# Minibinder design against a VRR-NUC domain-containing protein

The site on this Burkholderiales VRR-NUC domain-containing protein posed a mixed chemical problem. Hydrophobic side chains lay among charged and polar groups, so a binder had to cover the greasy surface without stranding the hydrogen-bonding groups beside it. All structures and binding changes described here came from computational prediction, not measurement.

Target sequence: MRDVEHAMQAAFVRWTSVCRIPEIELSHAVPNGGQRSKATAGRLKAEGVKPGVPDWQWPVARGGYIGLAIEFKSPGEGPTKEQRDRINALQMAGWLAVLCWDWEAASRVVKGYAGMIKLEFS

Starting 70-residue minibinder: MAELELRKSPGSFVLSGKYDKPPTDEEKDEVIKKANEIAKELGEKDYDIYLNIRKRDGKYYVDVFIVPLN

Each mutant carried one replacement in the binder and was compared with the baseline, the best design up to that point.

1. G43E changed a loop glycine that made no lasting contact with the target. Relative to the baseline, the predicted interaction was neither stronger nor weaker. The glutamate also found no partner, and the starting design stayed the baseline.

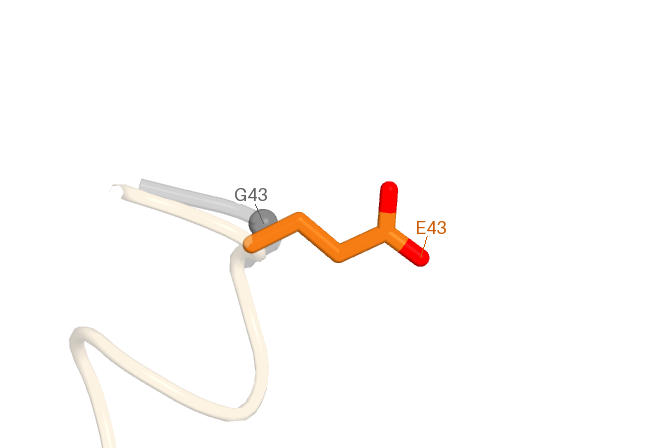
G43E, with the old side chain gray and the new one orange; target residues, blue in these close-ups, are too distant to appear here. Each close-up shows one of several predicted models, with close polar atoms joined by dashes; the text counts only contacts that most of the models share.

2. L15Y changed a leucine in the binder's second strand, also without a regular target contact. Its predicted effect was to weaken binding greatly. The tyrosine gained no contact, while the binder's first strand lost its salt bridge to target K118, backbone hydrogen bond to L119 and packing against M116. The larger ring may have disturbed the binder's own sheet.

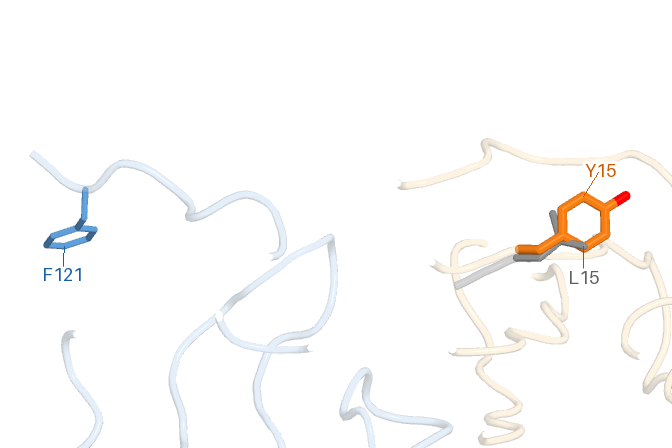
L15Y with target F121.

3. N52D changed a third-strand asparagine that hydrogen-bonded to target Q91 and lay against Q91 and L96. The replacement sharply reduced predicted affinity, and the binder could no longer be placed reliably. Aspartate has nearly the same shape but is charged and cannot donate a side-chain hydrogen bond, so this spot probably needed a neutral amide.

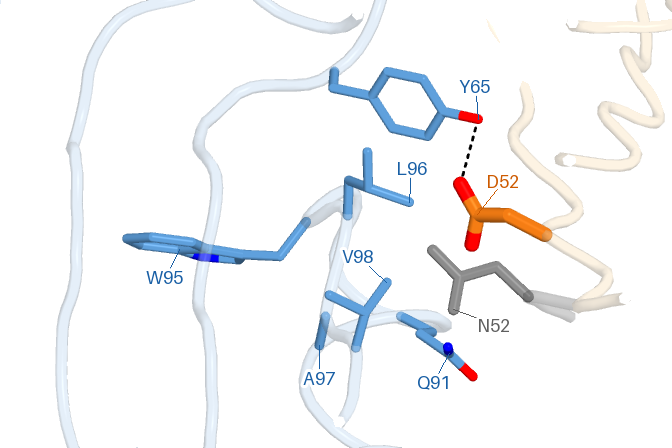
N52D with target Q91, W95, L96 and A97.

4. E5A removed a first-strand glutamate that formed a salt bridge with target K118 but also sat near the like charge of E120. The mutant seemed, as modelled, to bind about as strongly as the baseline, and was not kept. The alanine only grazed target F121. The lost attraction and relieved repulsion may have cancelled.

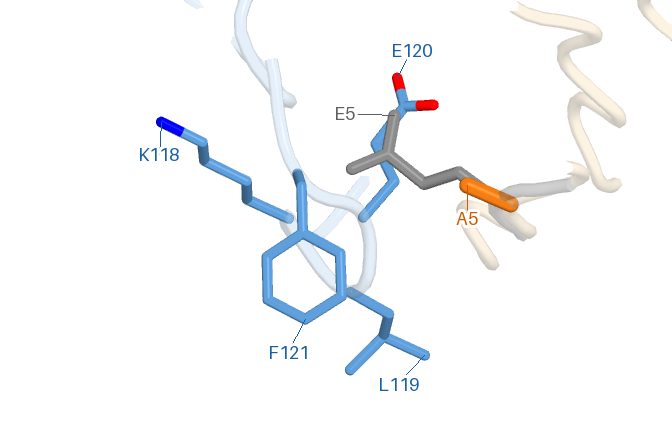
E5A with target K118, E120 and F121.

5. F65S changed a fourth-strand phenylalanine that rested on target L96, V109, G112 and M116. The predicted interaction became far weaker, with no dependable binding position. A small polar serine presumably could not cover this hydrophobic patch, where the target's glycine left room for a ring.

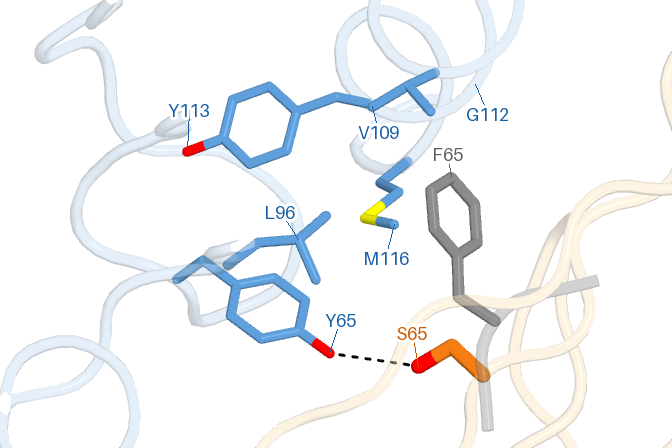
F65S with target L96, V109, G112 and M116.

6. D46K reversed the charge of a loop residue that stood clear of the target. The reversal strengthened predicted binding, and the mutant became the baseline. The lysine also stayed off the target, so the contacts did not explain the gain.

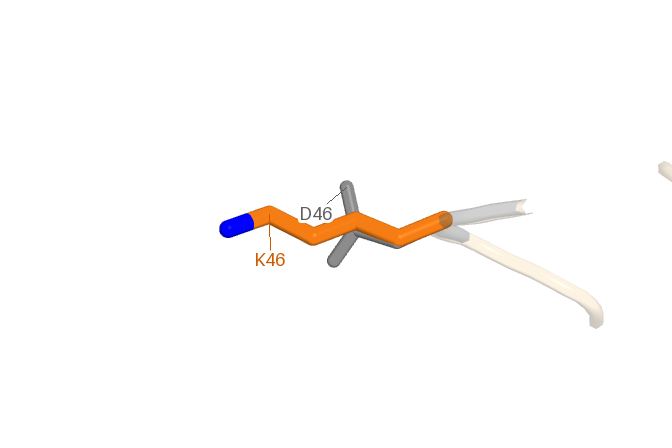
D46K, with no target residue near enough to be drawn.

7. L69I changed a leucine near the binder's C-terminus that leaned on target R108. The replacement enhanced predicted affinity, making D46K/L69I the baseline. The isoleucine still met R108. Elsewhere, binder S12 took over from S9 in hydrogen-bonding to the backbone of target G112, and the first strand lost its packing against target M116 and a backbone bond to I117. The branched side chain may have settled the binder slightly differently.

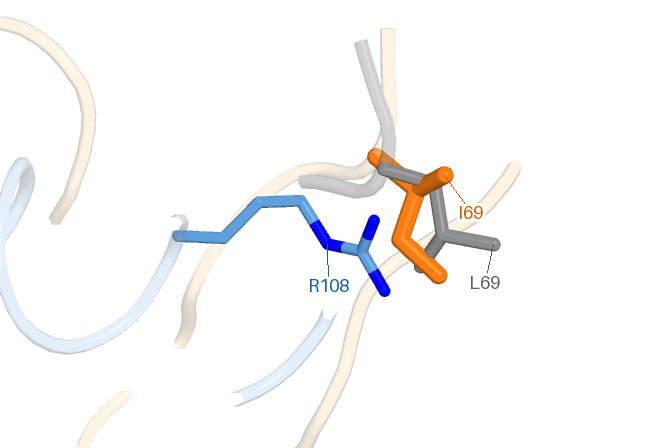
L69I with target R108.

8. S12N changed the second-strand serine that now lay against target G112 and hydrogen-bonded to its backbone. The mutant was predicted to bind less strongly than the baseline. The asparagine kept both contacts, but the backbone bond between binder K55 and target M92 disappeared. The bulkier group perhaps fitted less well so close to the target's helix.

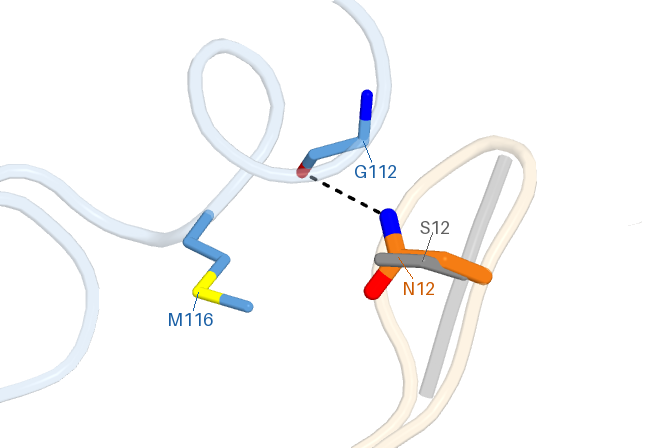
S12N with target G112 and M116.

9. I53V shortened a third-strand isoleucine whose backbone hydrogen-bonded to target Q91 and M92. The computed interaction was about as strong as before, and the baseline stood. Valine kept both bonds and also touched M92, suggesting that the missing methyl group mattered little.

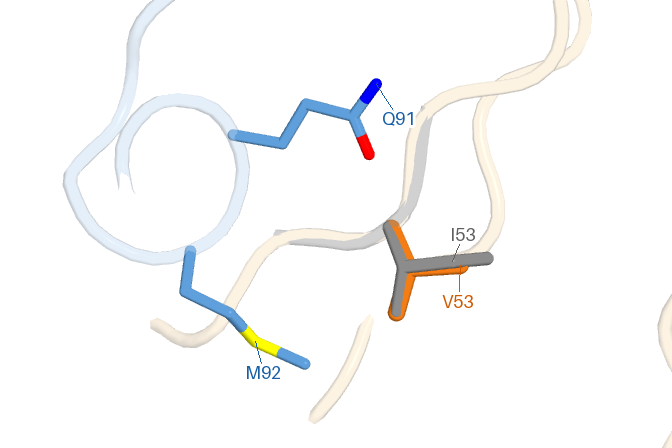
I53V with target Q91 and M92.

10. Y50I changed a third-strand tyrosine that covered target V98 and V109. Predicted binding weakened greatly. Isoleucine reached the same valines, but the binder lost hydrogen bonds from S12 to target G112, I53 to Q91 and K55 to M92, while its first strand gained contacts with target I117, K118 and L119. The broad ring had probably helped set the binder's position.

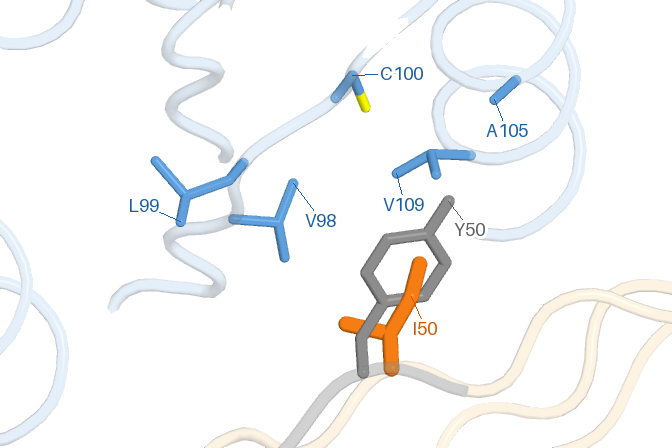
Y50I with target V98, A105 and V109.

11. Y50L put leucine in place of the same tyrosine over target V98 and V109. This reduced predicted affinity, though less severely than isoleucine. Leucine also touched both valines, but binder R7 and S12 lost their hydrogen bonds to target G63 and G112, and binder P10 came against G112 and M116. Both results suggested that hydrophobicity alone could not stand in for the tyrosine's size and shape.

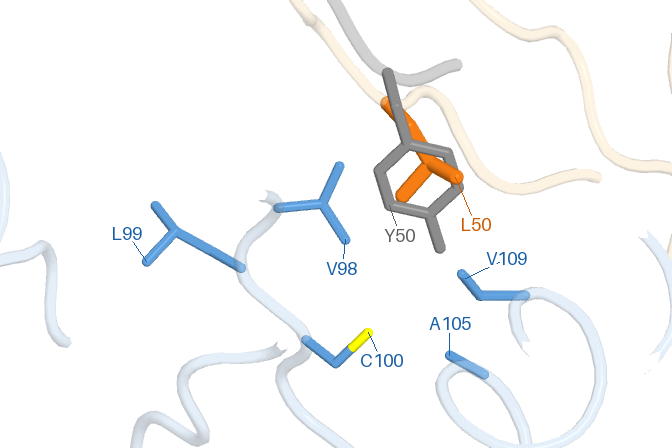
Y50L with target V98, A105 and V109.

12. I53L returned to the isoleucine whose backbone bonded to target Q91 and M92. The mutant appeared in the prediction to bind less strongly than the baseline. The Q91 bond survived, the M92 bond did not, and binder S9 replaced S12 at target G112. Isoleucine and valine both branch at the beta carbon and favor strands, which may explain why leucine held this backbone less well.

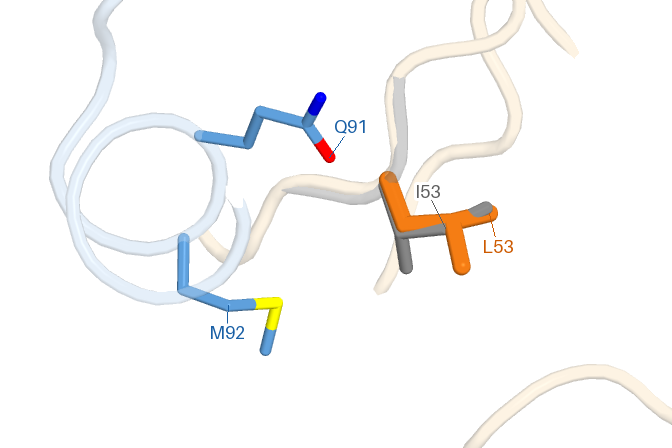
I53L with target Q91 and M92.

13. K55Q changed a third-strand lysine that shared a backbone hydrogen bond with target M92. The predicted interaction was essentially unchanged, as was the baseline. Glutamine only brushed M92, so that bond apparently contributed little.

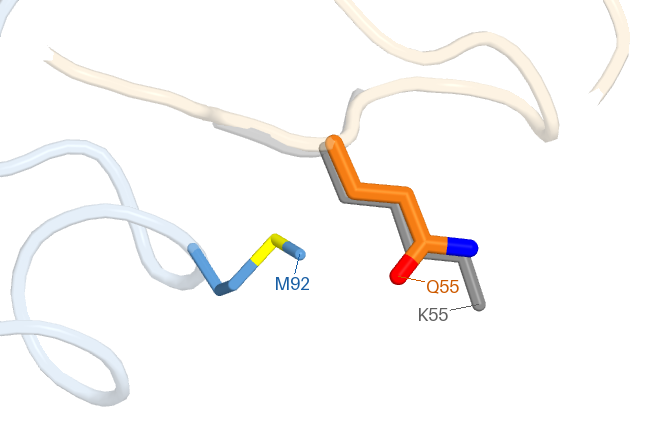
K55Q with target M92.

14. K55Y put an aromatic ring at the same position beside target M92. It left predicted binding about as it was and was not kept. The tyrosine lay against M92 without the backbone bond. Like the glutamine, it pointed to a tolerant position at the interface's edge.

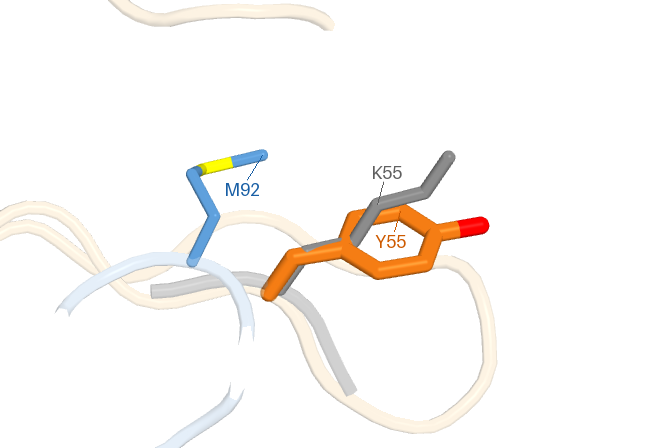
K55Y with target M92.

15. G17I added bulk at a second-strand glycine with no sustained target contact. The replacement was neutral for predicted affinity, and the baseline stayed. Isoleucine did not reach the target, and the bond from binder K55 to target M92 again vanished at no evident cost.

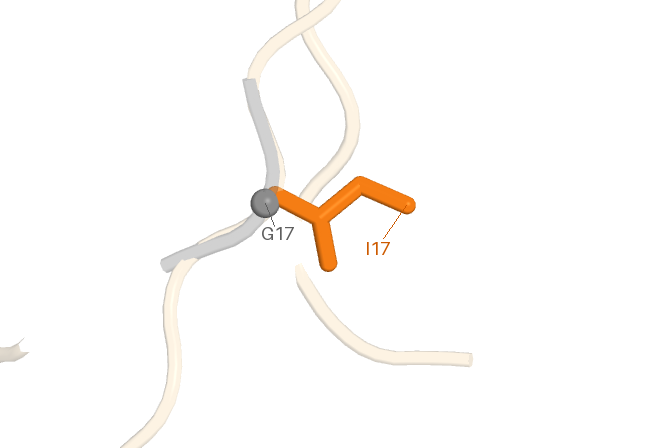
G17I, with no target residue near enough to be drawn.

16. N52Y changed the asparagine that lay against target Q91 and L96 and, in this baseline, hydrogen-bonded to Q91 and the backbone of A97. The mutant was predicted to bind far less strongly, and no trustworthy arrangement of the complex emerged. Tyrosine was probably too large and, like aspartate, could not reproduce the amide's bonding.

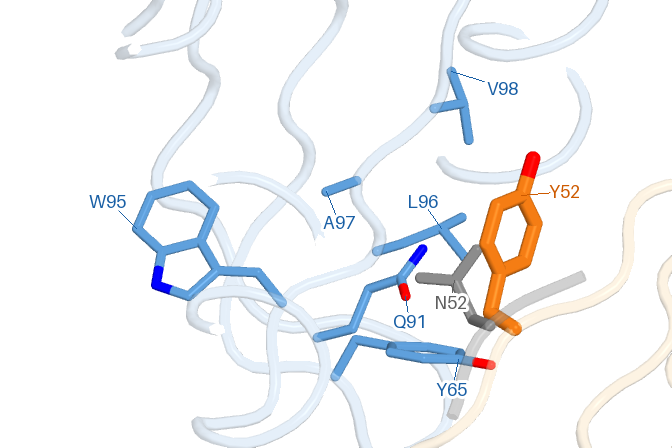
N52Y with target Q91, W95, L96 and A97.

17. F65Q changed the phenylalanine that, in this baseline, sat against target L96, G112 and M116. The predicted interaction was much weaker. Glutamine only skimmed those residues and target V109 and Y113, and binder S12 and K55 lost their hydrogen bonds. Although longer than serine, it likewise lacked the broad nonpolar face this patch seemed to need.

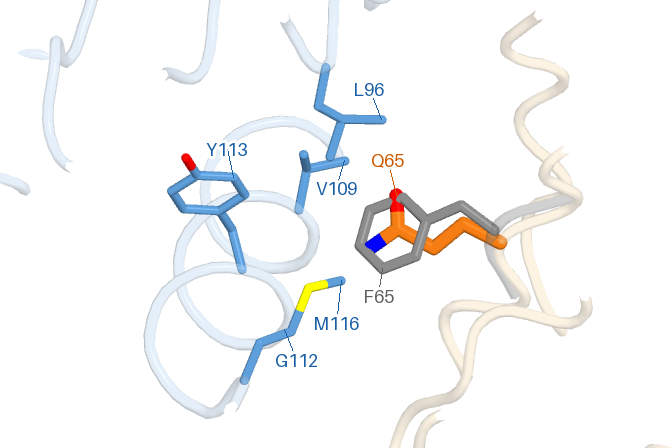
F65Q with target L96, V109, G112, Y113 and M116.

18. R7Y changed a first-strand arginine that hydrogen-bonded to the backbone of target G63. It strengthened predicted binding and joined D46K/L69I in the baseline. The tyrosine lay along target I117, L119 and E120 and hydrogen-bonded to the backbone of E120. Binder S9 gained a bond to the backbone of target I117, and binder V14 met M116 and L119, while the K55 bond lapsed. The ring likely suited this largely hydrophobic target tail while still offering a polar group.

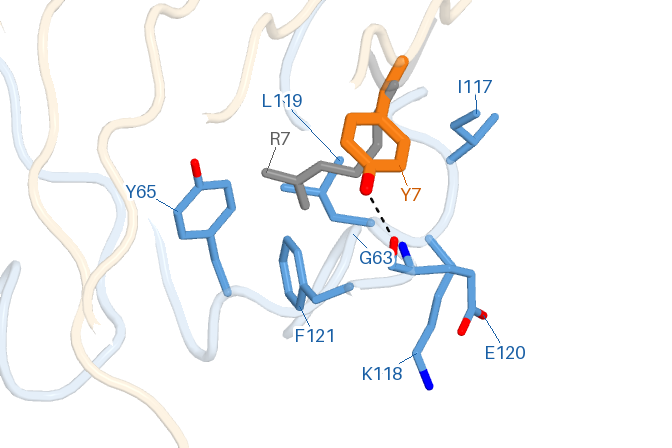
R7Y with target G63, I117, L119 and E120.

19. R54L changed a third-strand arginine that lightly touched target Y65, Q91, M92 and L119. The replacement greatly reduced predicted affinity. Leucine settled against target Y65, Q91 and G94, but binder Y7 shifted from target L119 toward G63 and M116, and binder S9 and S12 lost their bonds to the target backbone. Closer local packing apparently came at the expense of the wider fit.

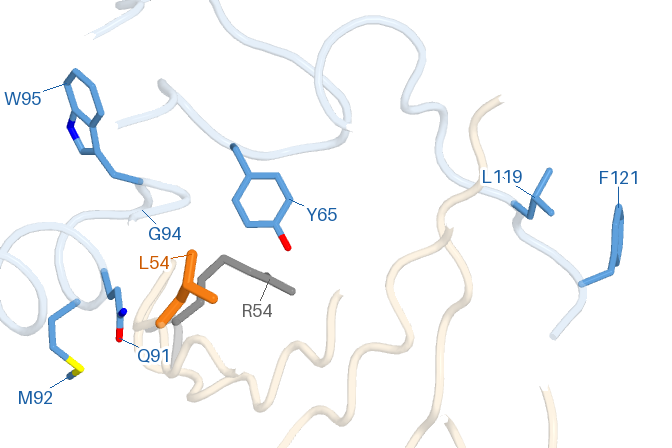
R54L with target Y65, Q91, M92 and G94.

The best design was R7Y/D46K/L69I. Its predicted binding was far better than that of the start, and its interface was modelled with confidence.

Final sequence: MAELELYKSPGSFVLSGKYDKPPTDEEKDEVIKKANEIAKELGEKKYDIYLNIRKRDGKYYVDVFIVPIN

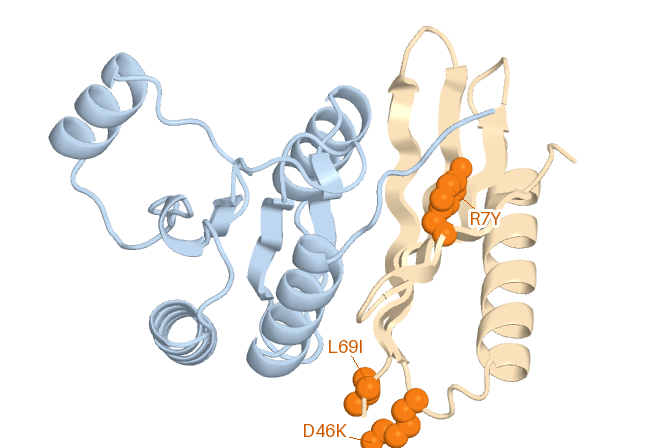
The final complex, with the target pale blue, the binder pale orange and the side chains that differ from the start as orange spheres.

The predictions favored a binder with aromatic rings over the target's hydrophobic surface: F65 on target L96, V109, G112 and M116, Y50 on V98 and V109, and Y7 along I117, L119 and E120. Among the polar contacts, they favored a neutral amide at binder position 52, bonding to target Q91 and the backbone of W95 and A97, and a small serine at position 12 against target G112. They also preferred a beta-branched residue at binder position 53, isoleucine over leucine at 69 beside target R108 and, for reasons the contacts left open, lysine over aspartate at 46. Binder D48 paired with target R108 and binder D63 with target Y65, but neither was varied.

Binder positions 5, 17, 43 and 55 tolerated the replacements tried. The predictions argued against polar residues at binder position 65, aliphatic ones at 50, aspartate or tyrosine at 52, and leucine at 53. They also disfavored L15Y and R54L, where residues with little or no target contact seemed to help hold the rest of the interface in place.